Scientist: Which surface does this nanobody cover on its target, a putative nucleotidyltransferase from Cytophagales?
Target: MMYGLAPADLEAITAVLRLFPEVEEALLFGSRAMGNYGPGSEIDLAIKGAALTFDQYLTLLVKLEELDGLHTIDAVHYETIKNADLRDRIRRVGVRIYSQPEKIKPHL
Starting nanobody: DVQLQASGGGSVQAGGSLRLSCVASQNISEKFLLGWYRQVPGSQRERVALIAGDIIKYAGSVEGRFTISRDNAKNSIYLQMNNLKPEDSAVYYCRANRNESYWGQGTQVTVSS

Folding the sequences together gives this model.
Amino acid sequence: MMYGLAPADLEAITAVLRLFPEVEEALLFGSRAMGNYGPGSEIDLAIKGAALTFDQYLTLLVKLEELDGLHTIDAVHYETIKNADLRDRIRRVGVRIYSQPEKIKPHL
Amino acid sequence: DVQLQASGGGSVQAGGSLRLSCVASQNISEKFLLGWYRQVPGSQRERVALIAGDIIKYAGSVEGRFTISRDNAKNSIYLQMNNLKPEDSAVYYCRANRNESYWGQGTQVTVSS
């Protein structure tokens, strides 16, 4: 288990993120990143992607919410965070769990 | 900050109906992911219904019986619960998510046989 998450749970999350090329990175933060999580702790996830539109982000949130058997995912779109304390916490404790793969031409 | 106040819970016999309401302290227009979740003590919180723009989704266990809706003029989200079953008994929480997630304080629903 990594950060209190089964490998299958982590893969399910990253599979959803992979559907959105505009997502550049995802960082785990909060109690799981700091190692002080409990059995019912939420998954705090910062989604980084400057090109990610609000509608795309909202669709991403819906797909994350449809994942069965996972703890509640509290996601934020990093580039839109207005709370400076939150942004600073993510920078200090955030752990990268996803990075957009190298762009590959799909047909050629 | 957005504050959410949930209400409308109560005790009802199986087959009955309840309507939950959640009032936000500010505008929670179609720019939010809005939802209802429920939790039985000792279990993880379960997604019941969500609405995000034109997208509406339900947990399979409640589809056809529950309806999520919103009233932008009243900054409110609703959950109409019909044909209630004992397994629907839980504390119900509303949620609004845009840049951060905001949760209501919960309202108890108890369905007796």

Colleague: A helical face with hydrophobic and acidic side chains, plus the neighboring strand. Structures and binding outcomes here are all computed, not measured. Numbering is sequential along each chain; mutations are always the nanobody's, and their contact partners the target's.

Scientist: Does a candidate with Ile55 to Val, Asn97 to Asp and Asn99 to Ala gain or lose affinity?

Colleague: It loses predicted affinity heavily, with no reliable pose. Ile55 rests on target Val62 and Asn99 hydrogen-bonds to Thr80, so trimming them may remove support. Asp97 might also bring unwelcome charge near an acidic surface.

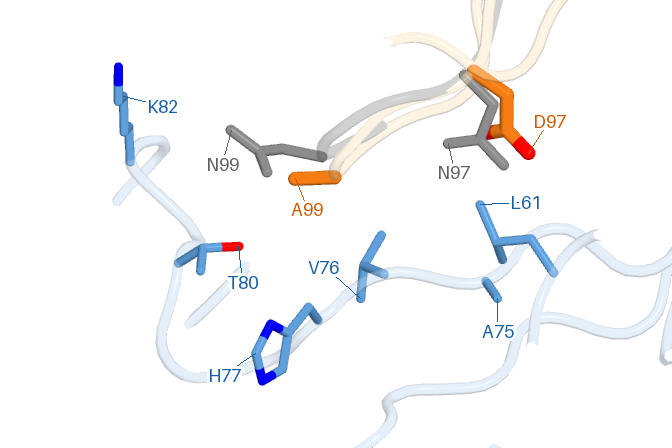
Asn97 to Asp and Asn99 to Ala overlaid on the earlier pose near Leu61, Ala75 and Thr80, with old side chains gray, new ones orange and target residues blue. These views use one predicted model apiece and draw its polar contacts as dashes; the text goes by what most predictions agree on, which may be fewer bonds.

Scientist: Is Arg95 to Phe with Arg98 to Ser a stronger or weaker binder?

Colleague: Far weaker in the prediction, without a trustworthy pose. Arg95 forms salt bridges with target Glu65 and Asp74 and hydrogen-bonds to Ile73's backbone, which phenylalanine cannot do. Arg98's contact with Phe54 may matter too.

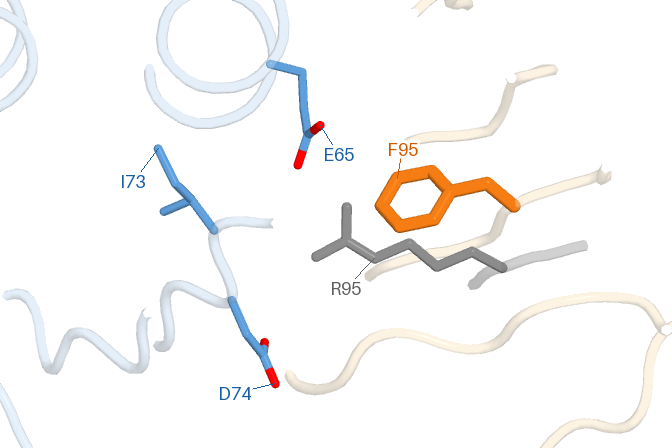
Arg95 to Phe, with target Glu65, Ile73 and Asp74.

Scientist: Are Leu50 to Ile, Lys57 to Arg and Asn97 to Met together deleterious?

Colleague: No, they are predicted to be advantageous, and this becomes the parent sequence, the best so far. Ile50 still covers target Val62 and Glu65, and Arg57 retains the Glu66 salt bridge. Where Asn97 grazed the surface, methionine lies against Leu61, Asp74 and Ala75, a plausible but unisolated source of improvement.

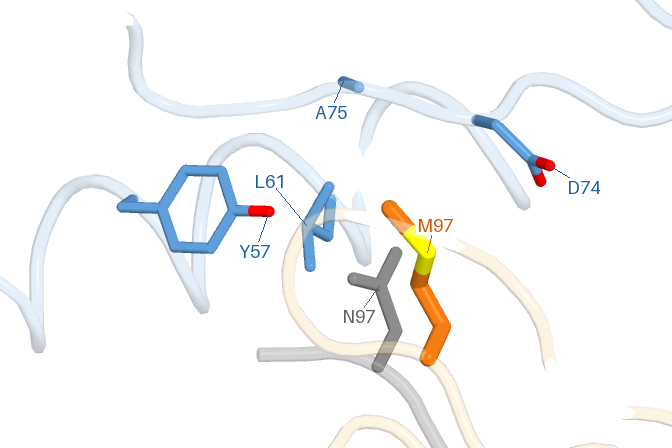
Asn97 to Met, with target Leu61, Asp74 and Ala75.

Scientist: What happens to affinity with Lys31 to Arg, Ile50 to Leu and Met97 to Asn?

Colleague: Predicted affinity falls. Position 50 keeps its partners, but Arg31 only brushes target Phe54, and Asn97 gives up methionine's close fit. Arg98 now meets Phe54, apparently without compensating.

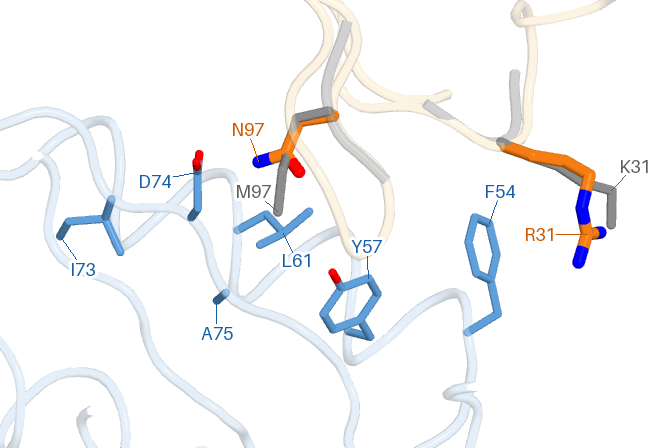
Met97 to Asn and Lys31 to Arg, with target Phe54, Leu61 and Asp74.

Scientist: Stronger or weaker with Leu33 to Val and Ser101 to Asp?

Colleague: Much weaker as modelled, with no dependable placement. Valine may fall short of target Leu61 and Val62, which Leu33 covers. Aspartate could repel Asp74, Ser101's hydrogen-bond partner.

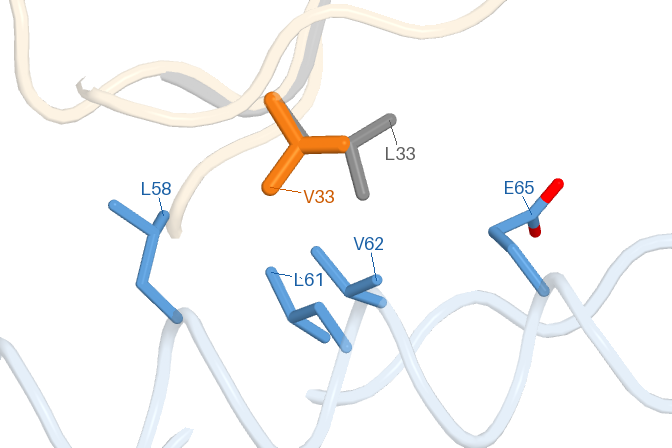
Leu33 to Val overlaid on the parent's pose, with target Leu61 and Val62.

Scientist: Do Lys31 to Phe and Asn99 to Gly harm binding?

Colleague: No, the predicted benefit is large, and both enter the parent sequence. Phe31 loses lysine's Phe54 contact, while Gly99 gives up hydrogen bonds to target Tyr57 and His77. The nanobody's Phe32 now settles against Phe54 and Tyr57, although Leu33 and Met97 shed some contacts. Perhaps the loops rearrange favorably; the mutated residues' own contacts don't explain it.

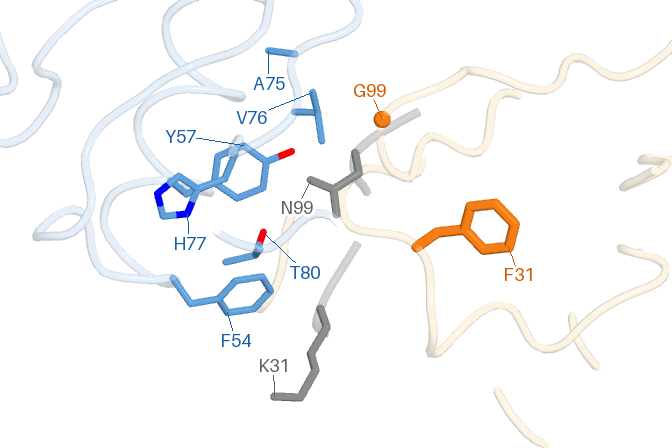
Asn99 to Gly and Lys31 to Phe, with target Phe54, Tyr57 and His77.

Scientist: Is affinity gained or lost with Phe32 to Leu, Ile55 to Met and Ser101 to Gly?

Colleague: Much is lost in the prediction. Leu32 and Met55 actually reach more of the target helix, including Leu58. Gly101 keeps the backbone hydrogen bond to Asp74 but lacks serine's side-chain bond, which may outweigh that extra packing.

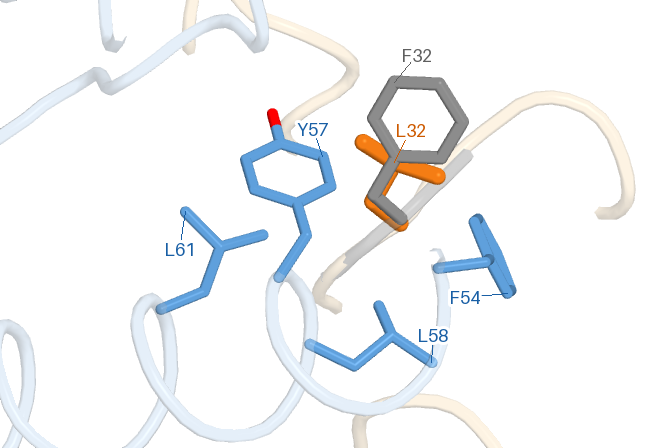
Phe32 to Leu, with target Phe54, Tyr57, Leu58 and Leu61.

Scientist: Which way do Ile50 to Leu, Arg57 to Lys and Met97 to Asn move binding?

Colleague: Toward a far weaker predicted binder. Leu50 keeps its partners and Lys57 still pairs with target Glu66. Asn97 trades packing on Leu61 for a hydrogen bond to Asp74, and Leu33 leaves Glu65. This suggests that hydrophobic contact serves position 97 better.

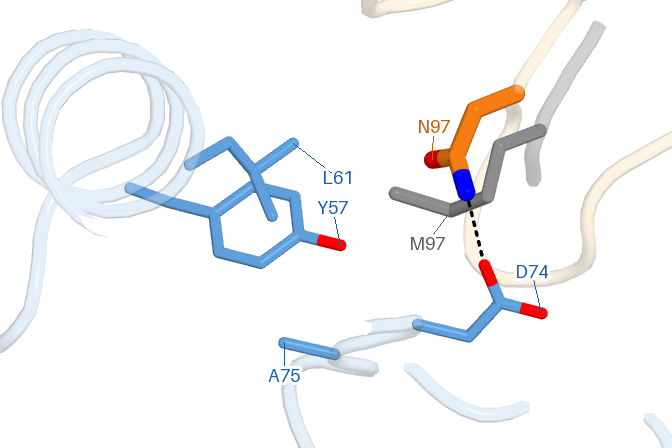
Met97 to Asn, with target Leu61 and Asp74.

Scientist: Is Arg57 to Lys with Ser101 to Phe deleterious?

Colleague: Yes, severely, by the prediction. The salt bridge to target Glu66 survives, but Phe101 replaces the hydrogen bonds to Asp74 with packing along the strand. Phe32 also leaves Tyr57 and Ile50 leaves Val62, so the bulky ring may shift the nanobody.

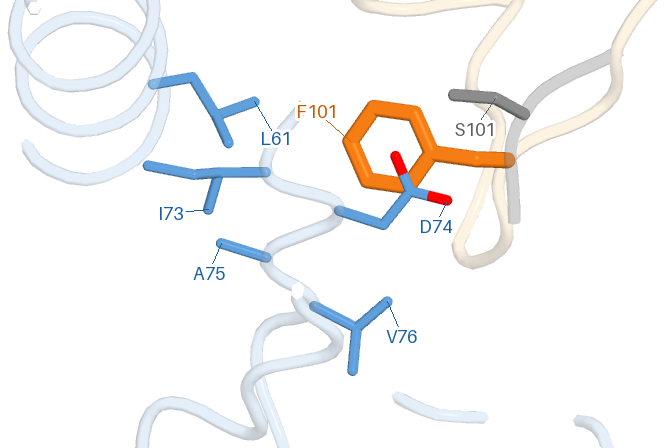
Ser101 to Phe, with target Asp74, Ala75 and Val76.

Scientist: How does affinity respond to Ile50 to Leu, Ala52 to Val and Ile55 to Lys?

Colleague: Predicted affinity drops steeply, and the pose is uncertain. All these CDR2 positions face target Val62. Valine may crowd the space alanine occupies near Leu58, while lysine would put charge against a hydrophobic patch.

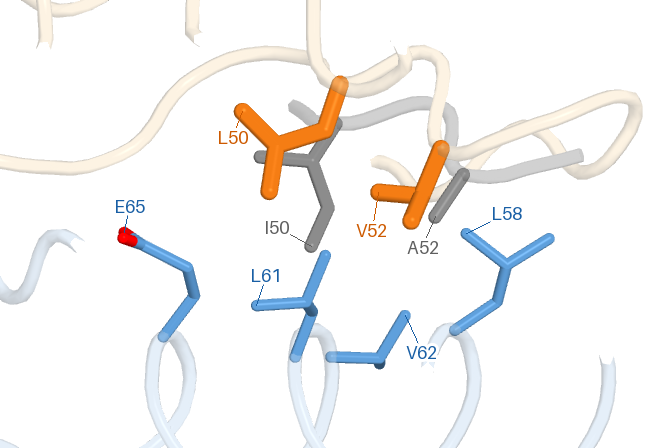
Ile50 to Leu and Ala52 to Val, with target Leu58, Val62 and Glu65.

Scientist: A stronger or weaker binder with Leu33 to Ile, Ile50 to Lys and Ile55 to Val?

Colleague: A much weaker one computationally, with no convincing pose. Leu33 lies against target Leu61 and Glu65, and both isoleucines against Val62. Reshaping, charging and shortening these side chains together probably disrupts their fit to the helix.

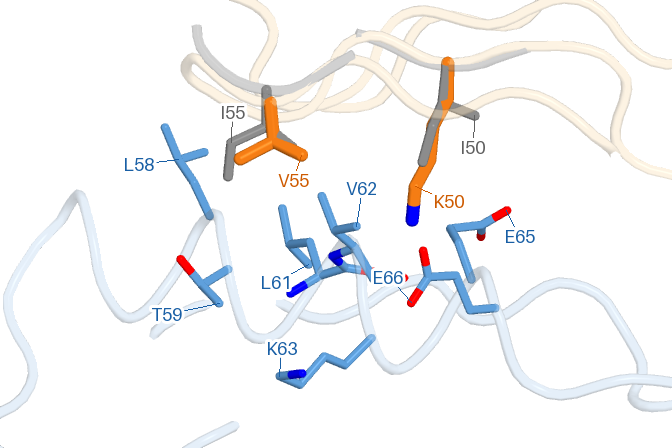
Ile50 to Lys and Ile55 to Val overlaid on the parent's pose, with target Val62 and Glu65.

Scientist: Do Ile55 to Phe and Met97 to Phe impair binding?

Colleague: No, they are predicted to be neutral, so the parent sequence stays. Phe55 keeps target Val62, and Phe97 keeps Leu61 while adding Asp74 and Ala75. Both sites seem to accept larger hydrophobic groups.

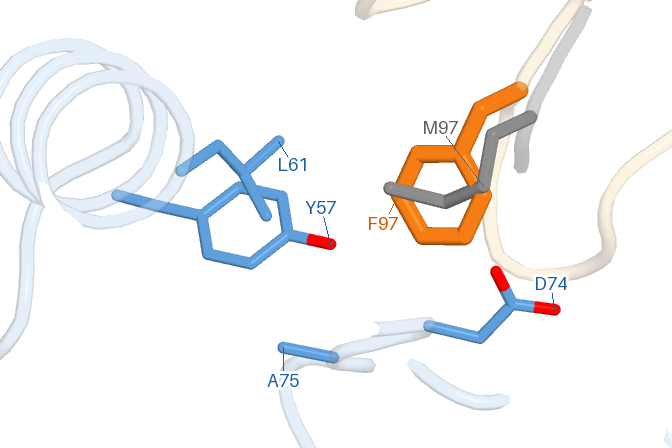
Met97 to Phe, with target Leu61, Asp74 and Ala75.

Scientist: Gain or loss with Leu33 to Ile, Glu100 to Asp and Ser101 to Asn?

Colleague: A large predicted loss. Ile33 keeps leucine's partners, and Asp100 loses only a glancing contact. Asn101 hydrogen-bonds to target Glu42 and merely rests on Asp74, again pointing to serine's lost bonds.

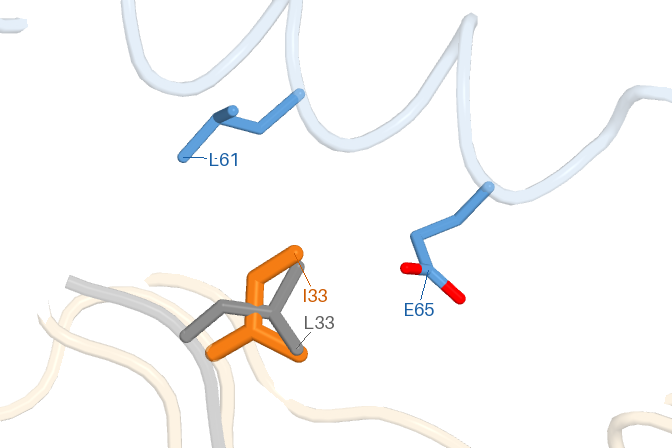
Leu33 to Ile, with target Leu61 and Glu65.

Scientist: Is binding stronger or weaker with Phe32 to Leu, Ile50 to Phe and Ser101 to His?

Colleague: Far weaker, as computed. Positions 32 and 50 keep their partners. His101 hydrogen-bonds to target Ala75's backbone instead of Asp74, seemingly a poor exchange despite new packing elsewhere.

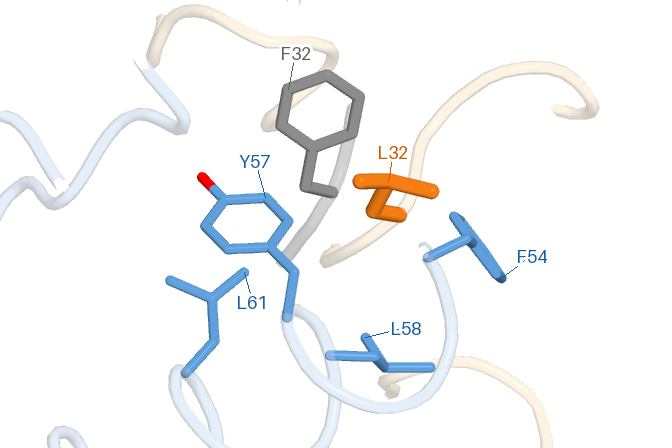
Phe32 to Leu, with target Phe54 and Tyr57.

Scientist: Is Leu33 to Met with Arg95 to Tyr detrimental?

Colleague: Yes, strongly so in the model, which gives no secure pose. Tyrosine cannot replace arginine's charge between target Glu65 and Asp74, and methionine may fit Leu61 differently.

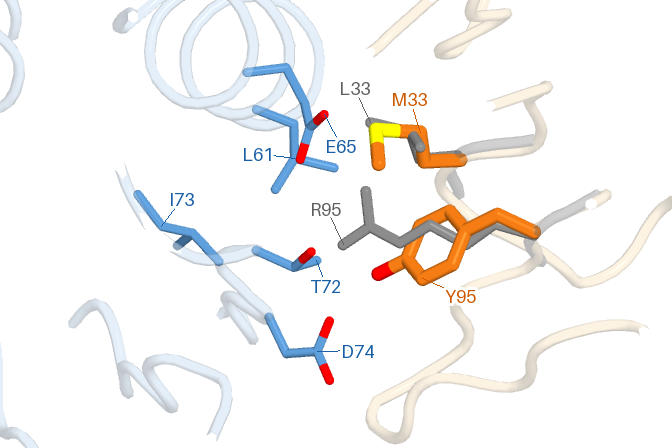
Arg95 to Tyr and Leu33 to Met overlaid on the parent's pose, with target Leu61, Glu65 and Asp74.

Scientist: What becomes of affinity with Leu33 to Ala and Arg95 to Pro?

Colleague: It is expected to fall sharply, and no reliable pose emerges. Alanine removes most of the side chain covering target Leu61. Proline eliminates the salt bridges and may distort the base of CDR3.

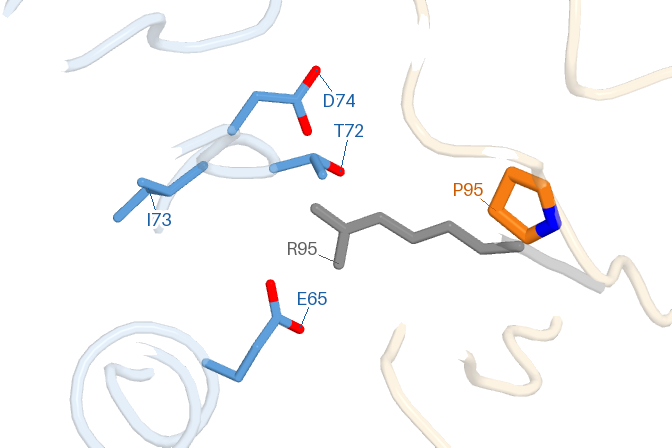
Arg95 to Pro overlaid on the parent's pose, with target Glu65, Ile73 and Asp74.

Scientist: Stronger or weaker with Phe32 to Met, Arg57 to Thr and Glu100 to Asp?

Colleague: Neither; predicted binding is equivalent, and the parent sequence stands. Met32 keeps target Phe54 and Tyr57. Thr57 loses the Glu66 salt bridge, and Asp100 sits near the like charges of Asp44 and Asp74. A new salt bridge from framework Arg47 to target Asp68 may compensate.

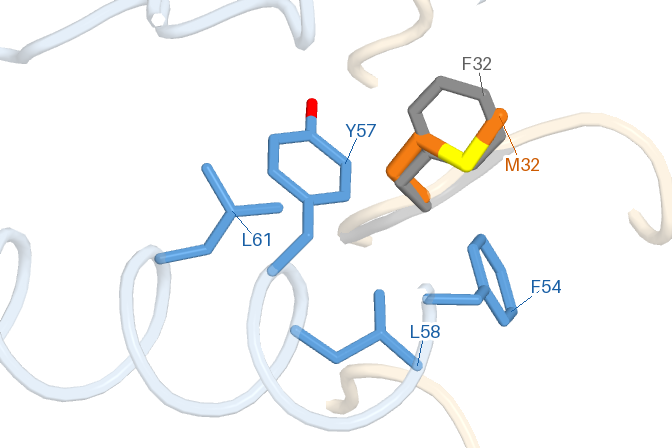
Phe32 to Met, with target Phe54 and Tyr57.

Scientist: Are Phe32 to Asp, Gly99 to Asn and Glu100 to Gln deleterious?

Colleague: No, they improve predicted binding and are carried forward. Asp32 only skims the aromatic residues that phenylalanine covered, but Asn99 packs against target Val76 and Leu86, where glycine made little contact. Gln100 removes a negative charge near Asp74. Either of those changes could contribute.

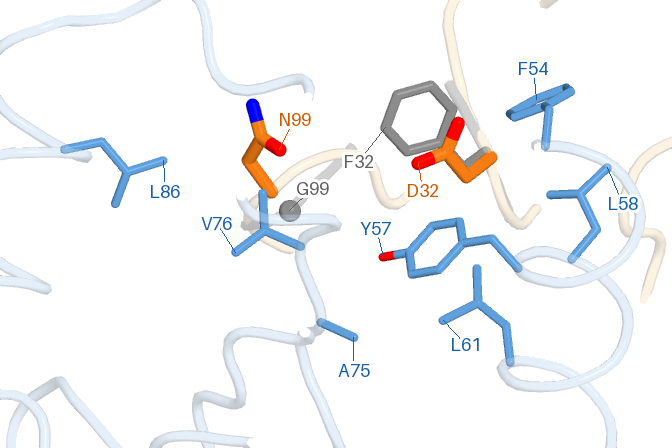
Phe32 to Asp and Gly99 to Asn, with target Phe54, Tyr57, Val76 and Leu86.

Scientist: Which design is best overall?

Colleague: That candidate, predicted to bind far better than the start, with a confidently modelled interface. It carries Phe31, Asp32, Ile50, Arg57, Met97 and Gln100, with Asn99 restored.
Final nanobody: DVQLQASGGGSVQAGGSLRLSCVASQNISEFDLLGWYRQVPGSQRERVAIIAGDIIRYAGSVEGRFTISRDNAKNSIYLQMNNLKPEDSAVYYCRAMRNQSYWGQGTQVTVSS

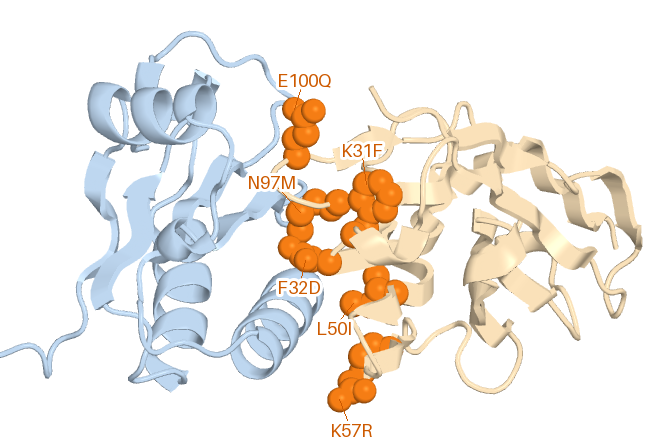
The final complex, with the target pale blue, the nanobody pale orange and side chains differing from the start as orange spheres.

Scientist: So what does this target want from a binder?

Colleague: The predictions favor Arg95 bridging target Glu65 and Asp74, and small, polar Ser101 hydrogen-bonding to Asp74. Framework Tyr37 and Arg47 also hold Glu65, and Trp103 rests on Thr72, though these go untested. Along the helix, the favored side chains are hydrophobic: Leu33, Ile50 and Ile55 around Val62 and Glu65, with small Ala52 beside Leu58 and methionine or phenylalanine at 97 against Leu61. Position 32 and the salt bridge from 57 look more negotiable.

They argue against replacing Arg95, Ser101 or Leu33, or putting lysine at 50 or 55. Every candidate combines mutations, however, so each single-position preference remains an inference.